Researcher: The target is ribosome maturation factor RimM from Fodinicola feengrottensis: MQLVVARLGRPHGIRGDVTVEVRTDEPDERMMAGSVLETDPADAGPLAIDNAFWHSGRLILHFKDVPDRSAAEELRGIFLVVNSEDLPDLDDPDEFRDHDLVGLAAVDPAGASIGTLTAVDHGPGGDMLIVTAGDGRKHLIPFVKAIVTAIDATARTITIDAPPKASSIFSAC

The starting design is an 83-residue minibinder: SWRRRFLKLLQDDEFLDELFKGASPEAQEEFKKEYKKELNSEENVFAIYIYLYIFQKGISKGEKPEEALEKARKVLKEVRENQ

Predicted starting complex, target first:
Amino acid sequence: MQLVVARLGRPHGIRGDVTVEVRTDEPDERMMAGSVLETDPADAGPLAIDNAFWHSGRLILHFKDVPDRSAAEELRGIFLVVNSEDLPDLDDPDEFRDHDLVGLAAVDPAGASIGTLTAVDHGPGGDMLIVTAGDGRKHLIPFVKAIVTAIDATARTITIDAPPKASSIFSAC
Amino acid sequence: SWRRRFLKLLQDDEFLDELFKGASPEAQEEFKKEYKKELNSEENVFAIYIYLYIFQKGISKGEKPEEALEKARKVLKEVRENQ
Repeated sequence: MQLVVARLGRPHGIRGDVTVEVRTDEPDERMMAGSVLETDPADAGPLAIDNAFWHSGRLILHFKDVPDRSAAEELRGIFLVVNSEDLPDLDDPDEFRDHDLVGLAAVDPAGASIGTLTAVDHGPGGDMLIVTAGDGRKHLIPFVKAIVTAIDATARTITIDAPPKASSIFSAC
Repeated sequence: SWRRRFLKLLQDDEFLDELFKGASPEAQEEFKKEYKKELNSEENVFAIYIYLYIFQKGISKGEKPEEALEKARKVLKEVRENQ
């Protein structure tokens, strides 16, 4: 599955640096020097990062073969993406990351399928899980202990105590 | 965003009538009076989403509306204390 980690913004300076709108919780791990990232649209990349630094609270990247402001302007609006299957495991085995959550089979407490966890929305107040049912409907599940009652990394399941018929306000189709 | 769609649904009185079906009229008016004014921050929108989620969960399991609402209020209080 493709995960968006950033959207490329305006050029920074005259030497090909690009500002970045960060779309991941782990920008320093996803977008460090030496990283090669695919893009959306795919024909705009892949892009190899040869320098990354923070300036005034914004992430700035320099890409290989992007020598000046004109070349940097051509990158504006492109998304940097990763394949979740390509991400390495991180050092903390008890920490759940988006790539550890995406792909889990969502089940109710009786074991009946709700769908597949396809995305996590990170925002103010907490995280919202996006569970896509077999019919394509998207259920919006708050990632809180009152609702998410178990995660089984071996079984690759997440147990959600959800209202089975109140889906219209809790859907994003 | 899901927040914009959720906020639009909460402004629809017919939608709220269906959501609170079987609950007392006072419960729906309490929600309108107390919780709609809290929709001015994104943290509060998430908490109110949880409140309604827990309420509808209780209804779907056959709980009395008053019991389901009390559980939702308790969860909302716990969520707010952690914000």

Where do they meet?

Modeller: The binder's fourth helix lies across the target's glycine-rich turn around Pro124, its Leu140 to Ile147 stretch, and Asp161 to Phe170. The first helix reaches the target's Asp121 and Met128. Every residue we discuss above 120 belongs to the target, and the rest to the binder. All structures and binding outcomes here are computed, with none measured.

Researcher: The first candidate changes Ile50 to Met. Ile50 rests against the target's Pro142. What is the effect on affinity?

Modeller: No discernible effect is predicted. Methionine keeps Pro142 and reaches Val144, apparently trading one adequate nonpolar side chain for another. The starting sequence remains the working design.

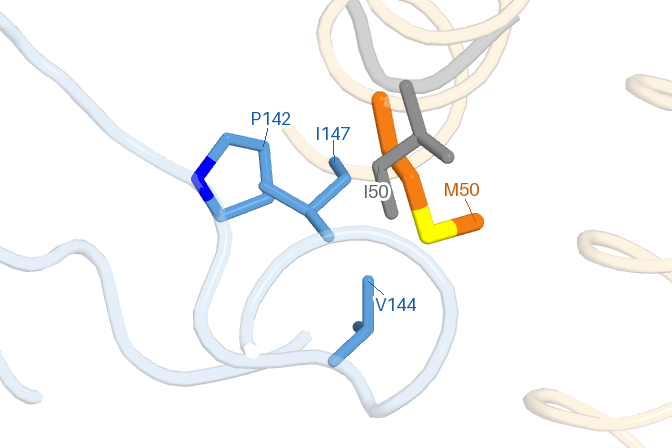
Ile50 to Met near Pro142, Val144 and Ile147, with the old side chain gray, the new one orange and target residues blue. In every panel, a dashed line is a polar contact in that particular model; the discussion ignores those that don't recur across predictions.

Researcher: Leu19, in the second helix, touches Ile169. True or false: Leu19 to Ile would favor binding.

Modeller: False; predicted binding is unaffected. Isoleucine also meets Ile169, and the two isomers probably offer it much the same greasy surface.

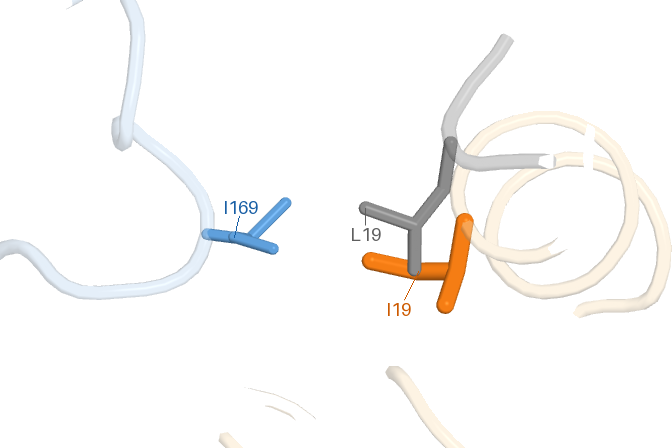
Leu19 to Ile beside the target's Ile169.

Researcher: Phe46, in the fourth helix, covers Gly125 through Met128, plus Pro142. Should Phe46 to Gln go into affinity maturation?

Modeller: No; it is predicted to undermine binding. Glutamine hydrogen-bonds to the backbone of Gly125 and Gly126 but gives up Asp127 and Pro142. Those bonds may not repay the cost of drawing a polar amide out of water.

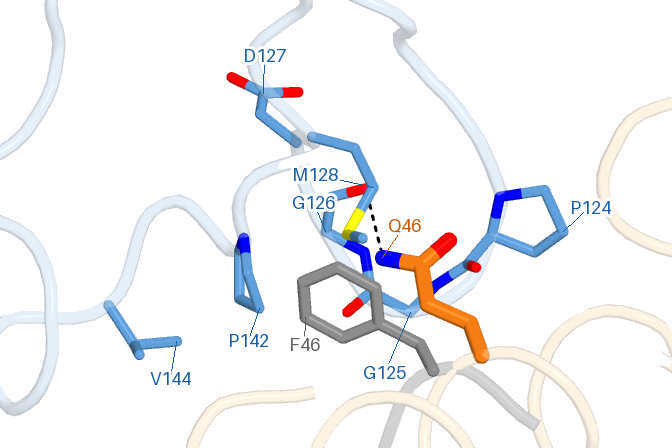
Phe46 to Gln with target Pro124 through Met128, Pro142 and Val144.

Researcher: Glu42 leans on Pro124. Does Glu42 to Met weaken or strengthen the association?

Modeller: Neither, by prediction. Methionine leans on the same proline, so the charge here seems unimportant.

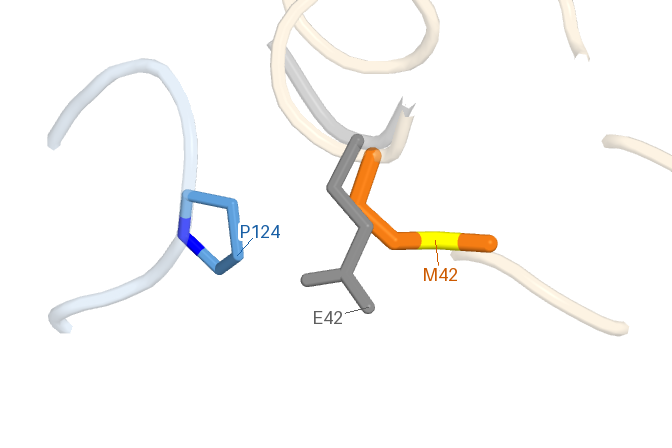
Glu42 to Met beside the target's Pro124.

Researcher: Would Phe46 to Ser, removing the ring over the turn and Pro142, make the binder better?

Modeller: Probably not; the prediction looks unchanged. Serine touches Gly125 and hydrogen-bonds to the Pro124 backbone. Meanwhile Ile50 reaches Met128 and Trp2 bonds to Asp121, which may compensate. Lost ring contacts alone therefore cannot explain the glutamine result.

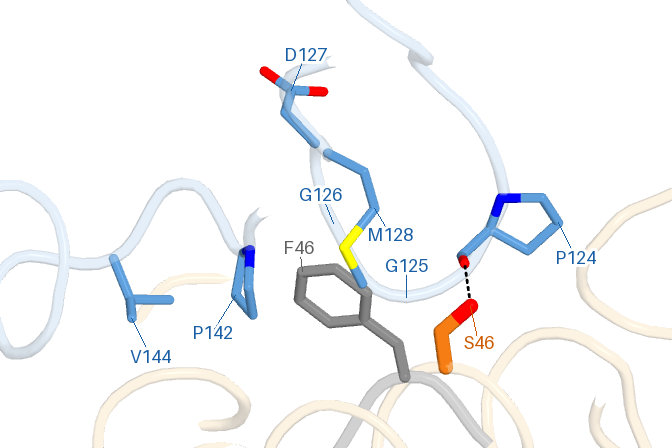
Phe46 to Ser with target Pro124 through Met128, Pro142 and Val144.

Researcher: Take Phe15 to Trp, Ile50 to Leu and Ser60 to Met together. The originals contact Ile169, Pro142 and Pro164, respectively. Would the grip tighten or loosen?

Modeller: Neither, the prediction suggests. Each keeps its partner, while Leu50 adds Val144 and Met60 adds Lys165. The additions may be too peripheral to matter, or the effects may cancel.

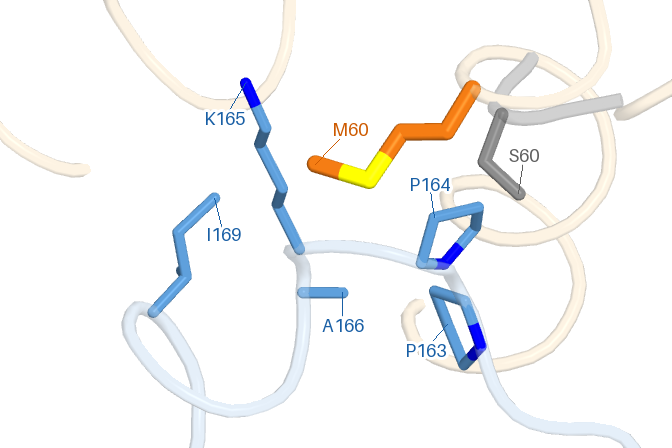
Ser60 to Met near target Pro163 through Ala166 and Ile169.

Researcher: Arg3 forms a salt bridge with Asp121 and a hydrogen bond to the Pro124 backbone. How does Arg3 to Met affect affinity?

Modeller: Computed affinity is about the same, although methionine finds no lasting partner on the target. Perhaps water competes well for these polar groups, leaving arginine little net benefit.

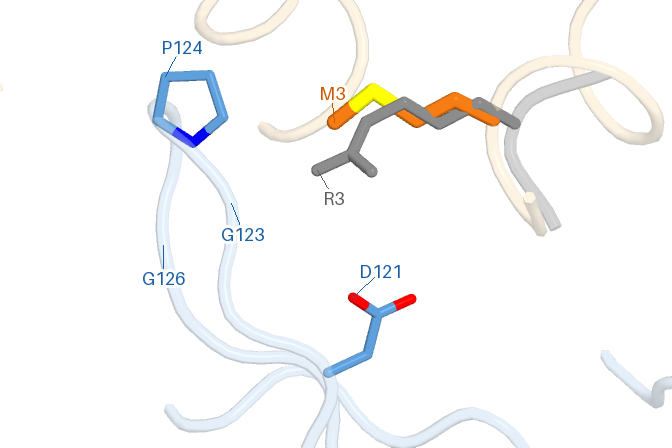
Arg3 to Met with target Asp121, Gly123, Pro124 and Gly126.

Researcher: True or false: Glu42 to Ser, shortening the side chain beside Pro124, would favor binding.

Modeller: False; binding is expected to stay level. Even serine reaches Pro124, suggesting that this contact depends little on side-chain length.

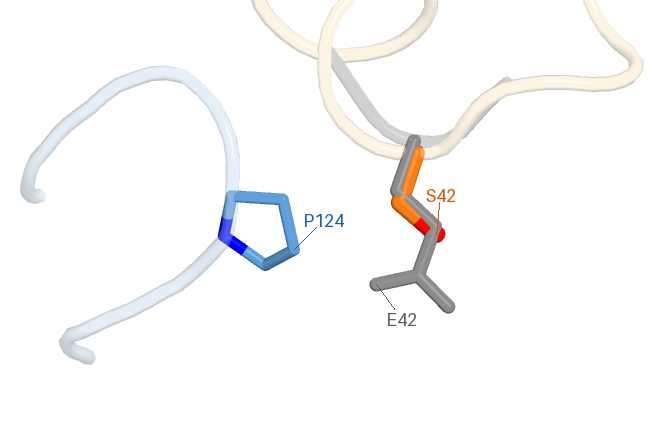
Glu42 to Ser beside the target's Pro124.

Researcher: Should Leu9 to Met, Phe46 to Arg and Leu52 to Met go forward together? Leu9 meets Ile169, Phe46 spans the turn and Pro142, and Leu52 meets Phe170.

Modeller: No; the set is predicted to undermine binding. Met9 only grazes Ile169, while Met52 keeps Phe170. Arg46 leaves Pro142, forms a salt bridge with Asp121 and bonds to nearby backbone, and Arg3 loses its bond to Pro124. The arginines may compete, but no single replacement can be blamed.

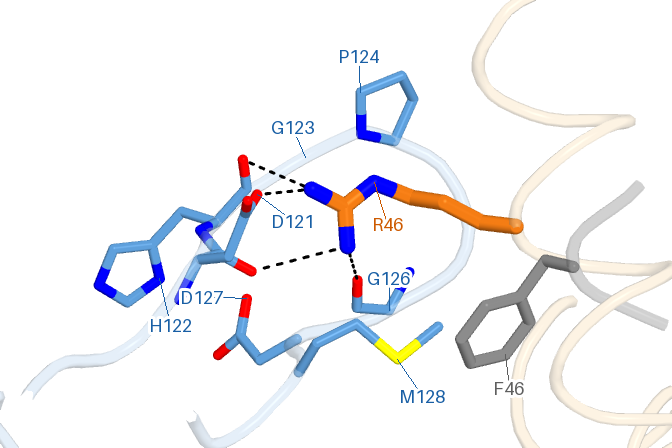
Phe46 to Arg with target Asp121 through Pro124 and Gly126 through Met128.

Researcher: Glu43 sits against Pro124 and Gly125. Does Glu43 to Tyr weaken or strengthen the association?

Modeller: It weakens the modelled association. Tyrosine keeps Pro124 and loses Gly125. The ring may fit awkwardly here, but the contacts hardly explain it, since the candidate containing Met60 loses the same glycine contact without penalty.

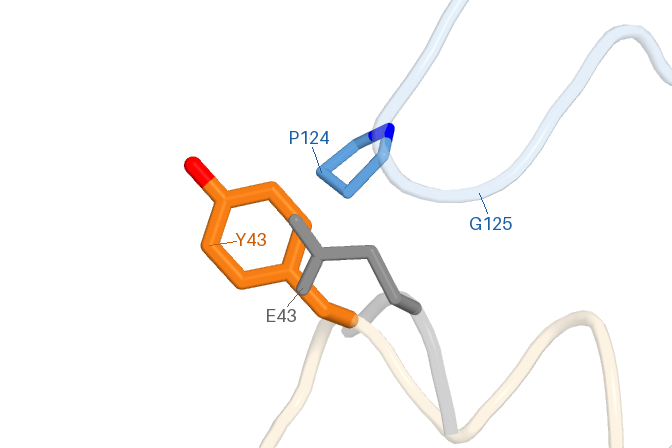
Glu43 to Tyr beside the target's Pro124 and Gly125.

Researcher: Would Arg3 to Tyr, Tyr49 to Trp and Leu52 to Phe make the binder better? Arg3 holds Asp121 and Pro124, and Leu52 touches Phe170. Tyr49 nestles among Met128, Leu140, Pro142 and Phe170, hydrogen-bonding to the Leu140 backbone.

Modeller: Probably not; the prediction looks far worse. Tyr3 rests on Gly123 and Pro124 without the salt bridge, and Phe52 keeps Phe170. Trp49 retains its nonpolar neighbors but loses the backbone bond, while Gln56 and Ser60 slip off Phe170 and Pro164. Since Arg3 seems dispensable, I suspect the missing hydroxyl or crowding by the larger rings, though neither is isolated.

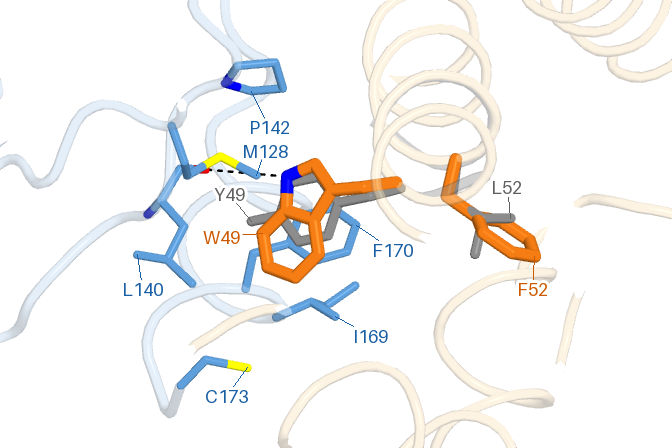
Tyr49 to Trp and Leu52 to Phe near target Met128, Leu140, Pro142, Ile169 and Phe170.

Researcher: Consider Phe15 to Tyr, Tyr53 to Ile and Ile54 to Leu. Phe15 touches Ile169 and Ile54 touches Ile147. Tyr53 occupies a pocket of Ile141, Pro142, Ile147, Ala162, Pro163 and Phe170. Would the grip tighten or loosen?

Modeller: It is predicted to loosen. Tyr15 scarcely reaches Ile169, and Leu54 adds Ala146. Ile53 keeps Pro142 and Ile147 and finds Ala166, but abandons the other pocket walls. Tyr49, Leu52 and Gln56 all lose Phe170. An underfilled pocket is a plausible cause, though the replacements come together.

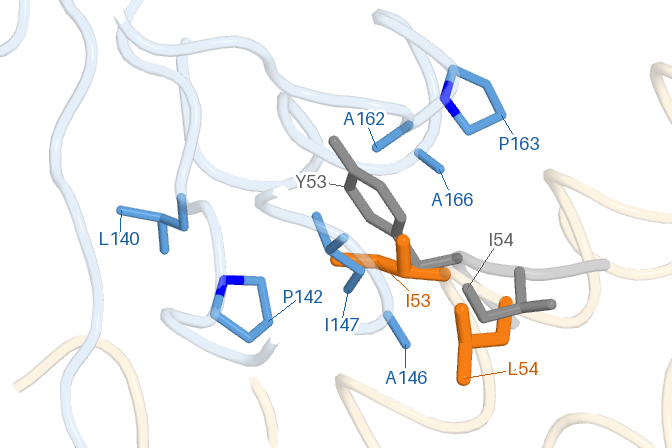
Tyr53 to Ile and Ile54 to Leu near target Pro142, Ala146, Ile147, Ala162, Pro163 and Ala166.

Researcher: Lys57 makes a salt bridge with Asp161 and a hydrogen bond to the Ala146 backbone. What does Lys57 to Leu do to affinity?

Modeller: Predicted affinity increases, and this becomes the working design. Leucine gives up both polar interactions and lies against Asp161, Ala162 and Pro163, while Tyr53 gains a hydrogen bond to the Asp161 backbone. Nonpolar cover at the pocket's rim may shelter that bond and be worth more than the charge pair.

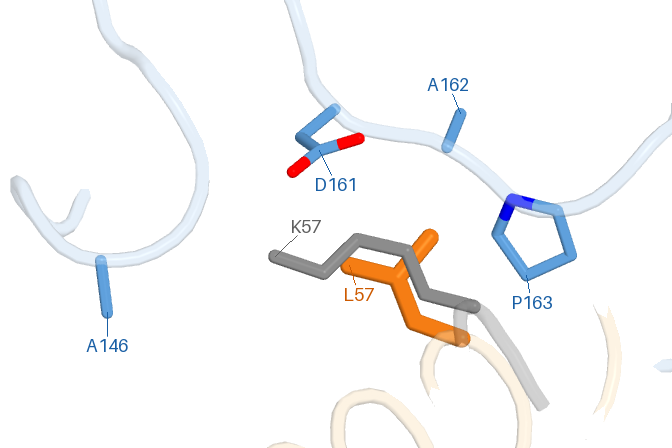
Lys57 to Leu with target Ala146, Asp161, Ala162 and Pro163.

Researcher: With Leu57 in place, take Leu19 to Met, Phe46 to Leu and Leu52 to Tyr. The originals contact Ile169, the turn with Pro142, and Phe170, respectively. True or false: this would favor binding.

Modeller: False; it is predicted to disfavor binding. Met19 has no persistent target contact, Leu46 keeps only Gly125 and Gly126, and Tyr52 shifts from Phe170 to Ile169. Thinner coverage in several places may add up, but the individual shares are unknown.

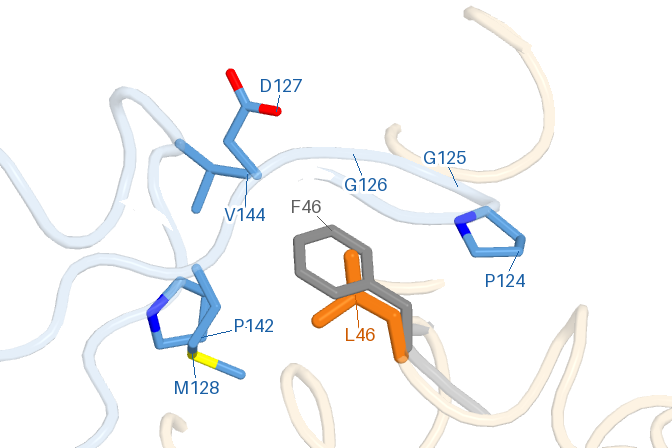
Phe46 to Leu with target Pro124 through Met128, Pro142 and Val144.

Researcher: Tyr53 in the working design fills its pocket and bonds to the Asp161 backbone. Should Tyr53 to Thr go into affinity maturation?

Modeller: No; modelled binding suffers. Threonine touches only Ile147, the bond disappears, and Leu52 and Gln56 lose Phe170. This single replacement supports the inference that the pocket needs a large side chain, which may also position its neighbors.

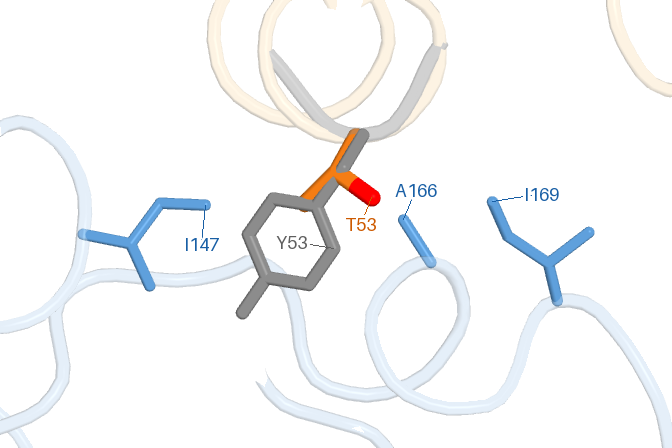
Tyr53 to Thr near target Ile147, Ala166 and Ile169, with the old binder laid onto the new pose.

Researcher: Now take Leu19 to Ala, Phe46 to Tyr and Tyr53 to Trp. Leu19 meets Ile169, Phe46 covers the turn and Pro142, and Tyr53 holds the pocket. Does this weaken or strengthen the association?

Modeller: It strengthens the predicted association, and all three are carried forward. Ala19 hardly meets Ile169, but Glu18 now does. Tyr46 keeps the phenylalanine's contacts, adds Val144, and hydrogen-bonds to the backbone of Asp127 and Phe143. Trp53 preserves the pocket contacts and the Asp161 bond. Rings that both cover nonpolar surface and satisfy backbone groups plausibly help, though the credit cannot be divided.

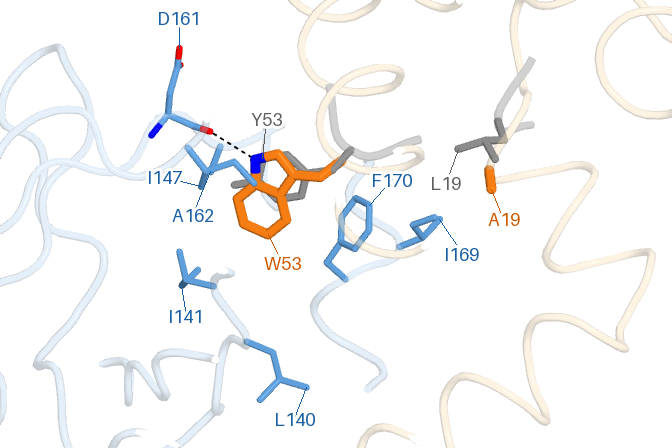
Tyr53 to Trp and Leu19 to Ala with target Leu140, Ile141, Ile147, Asp161, Ala162, Ile169 and Phe170.

Researcher: Which design is best overall?

Modeller: That one, carrying Leu19 to Ala, Phe46 to Tyr, Tyr53 to Trp and Lys57 to Leu. It is predicted to bind far better than the start, with a confidently modelled interface.

Its sequence is: SWRRRFLKLLQDDEFLDEAFKGASPEAQEEFKKEYKKELNSEENVYAIYIYLWIFQLGISKGEKPEEALEKARKVLKEVRENQ

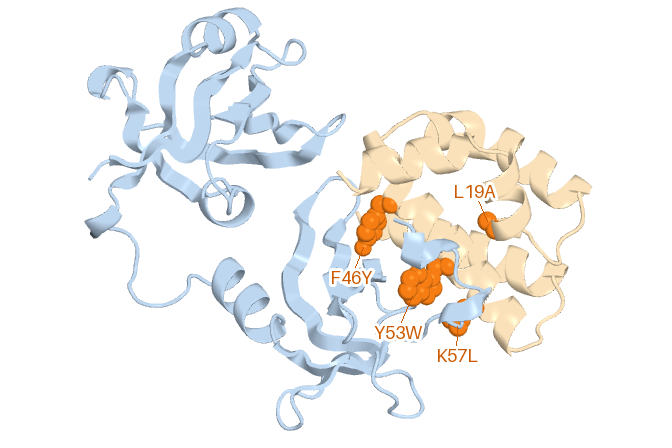
The final complex, with the target pale blue, the binder pale orange and side chains that differ from the start as orange spheres.

Researcher: What does this target want from a binder?

Modeller: The predictions favor an interface carried by positions 46, 49, 53 and 57 of the fourth helix. Position 53 suits a large aromatic, tyrosine or tryptophan, that fills the pocket between the target's Pro142 and Phe170 and can bond to the Asp161 backbone. Position 57 prefers nonpolar leucine to lysine beside Pro163. The best design also has tyrosines at 46 and 49, each combining ring contact with backbone hydrogen bonding, though neither is tested alone and serine is tolerated at 46.

Positions 3, 19, 42 and 50 appear more forgiving. The predictions argue against small side chains at 53, glutamine at 46 and tyrosine at 43. Arginine or leucine at 46, tryptophan at 49, and replacements of Leu52 call for caution, though they appear only in combinations. Extra contacts or salt bridges alone are no assurance of better predicted binding.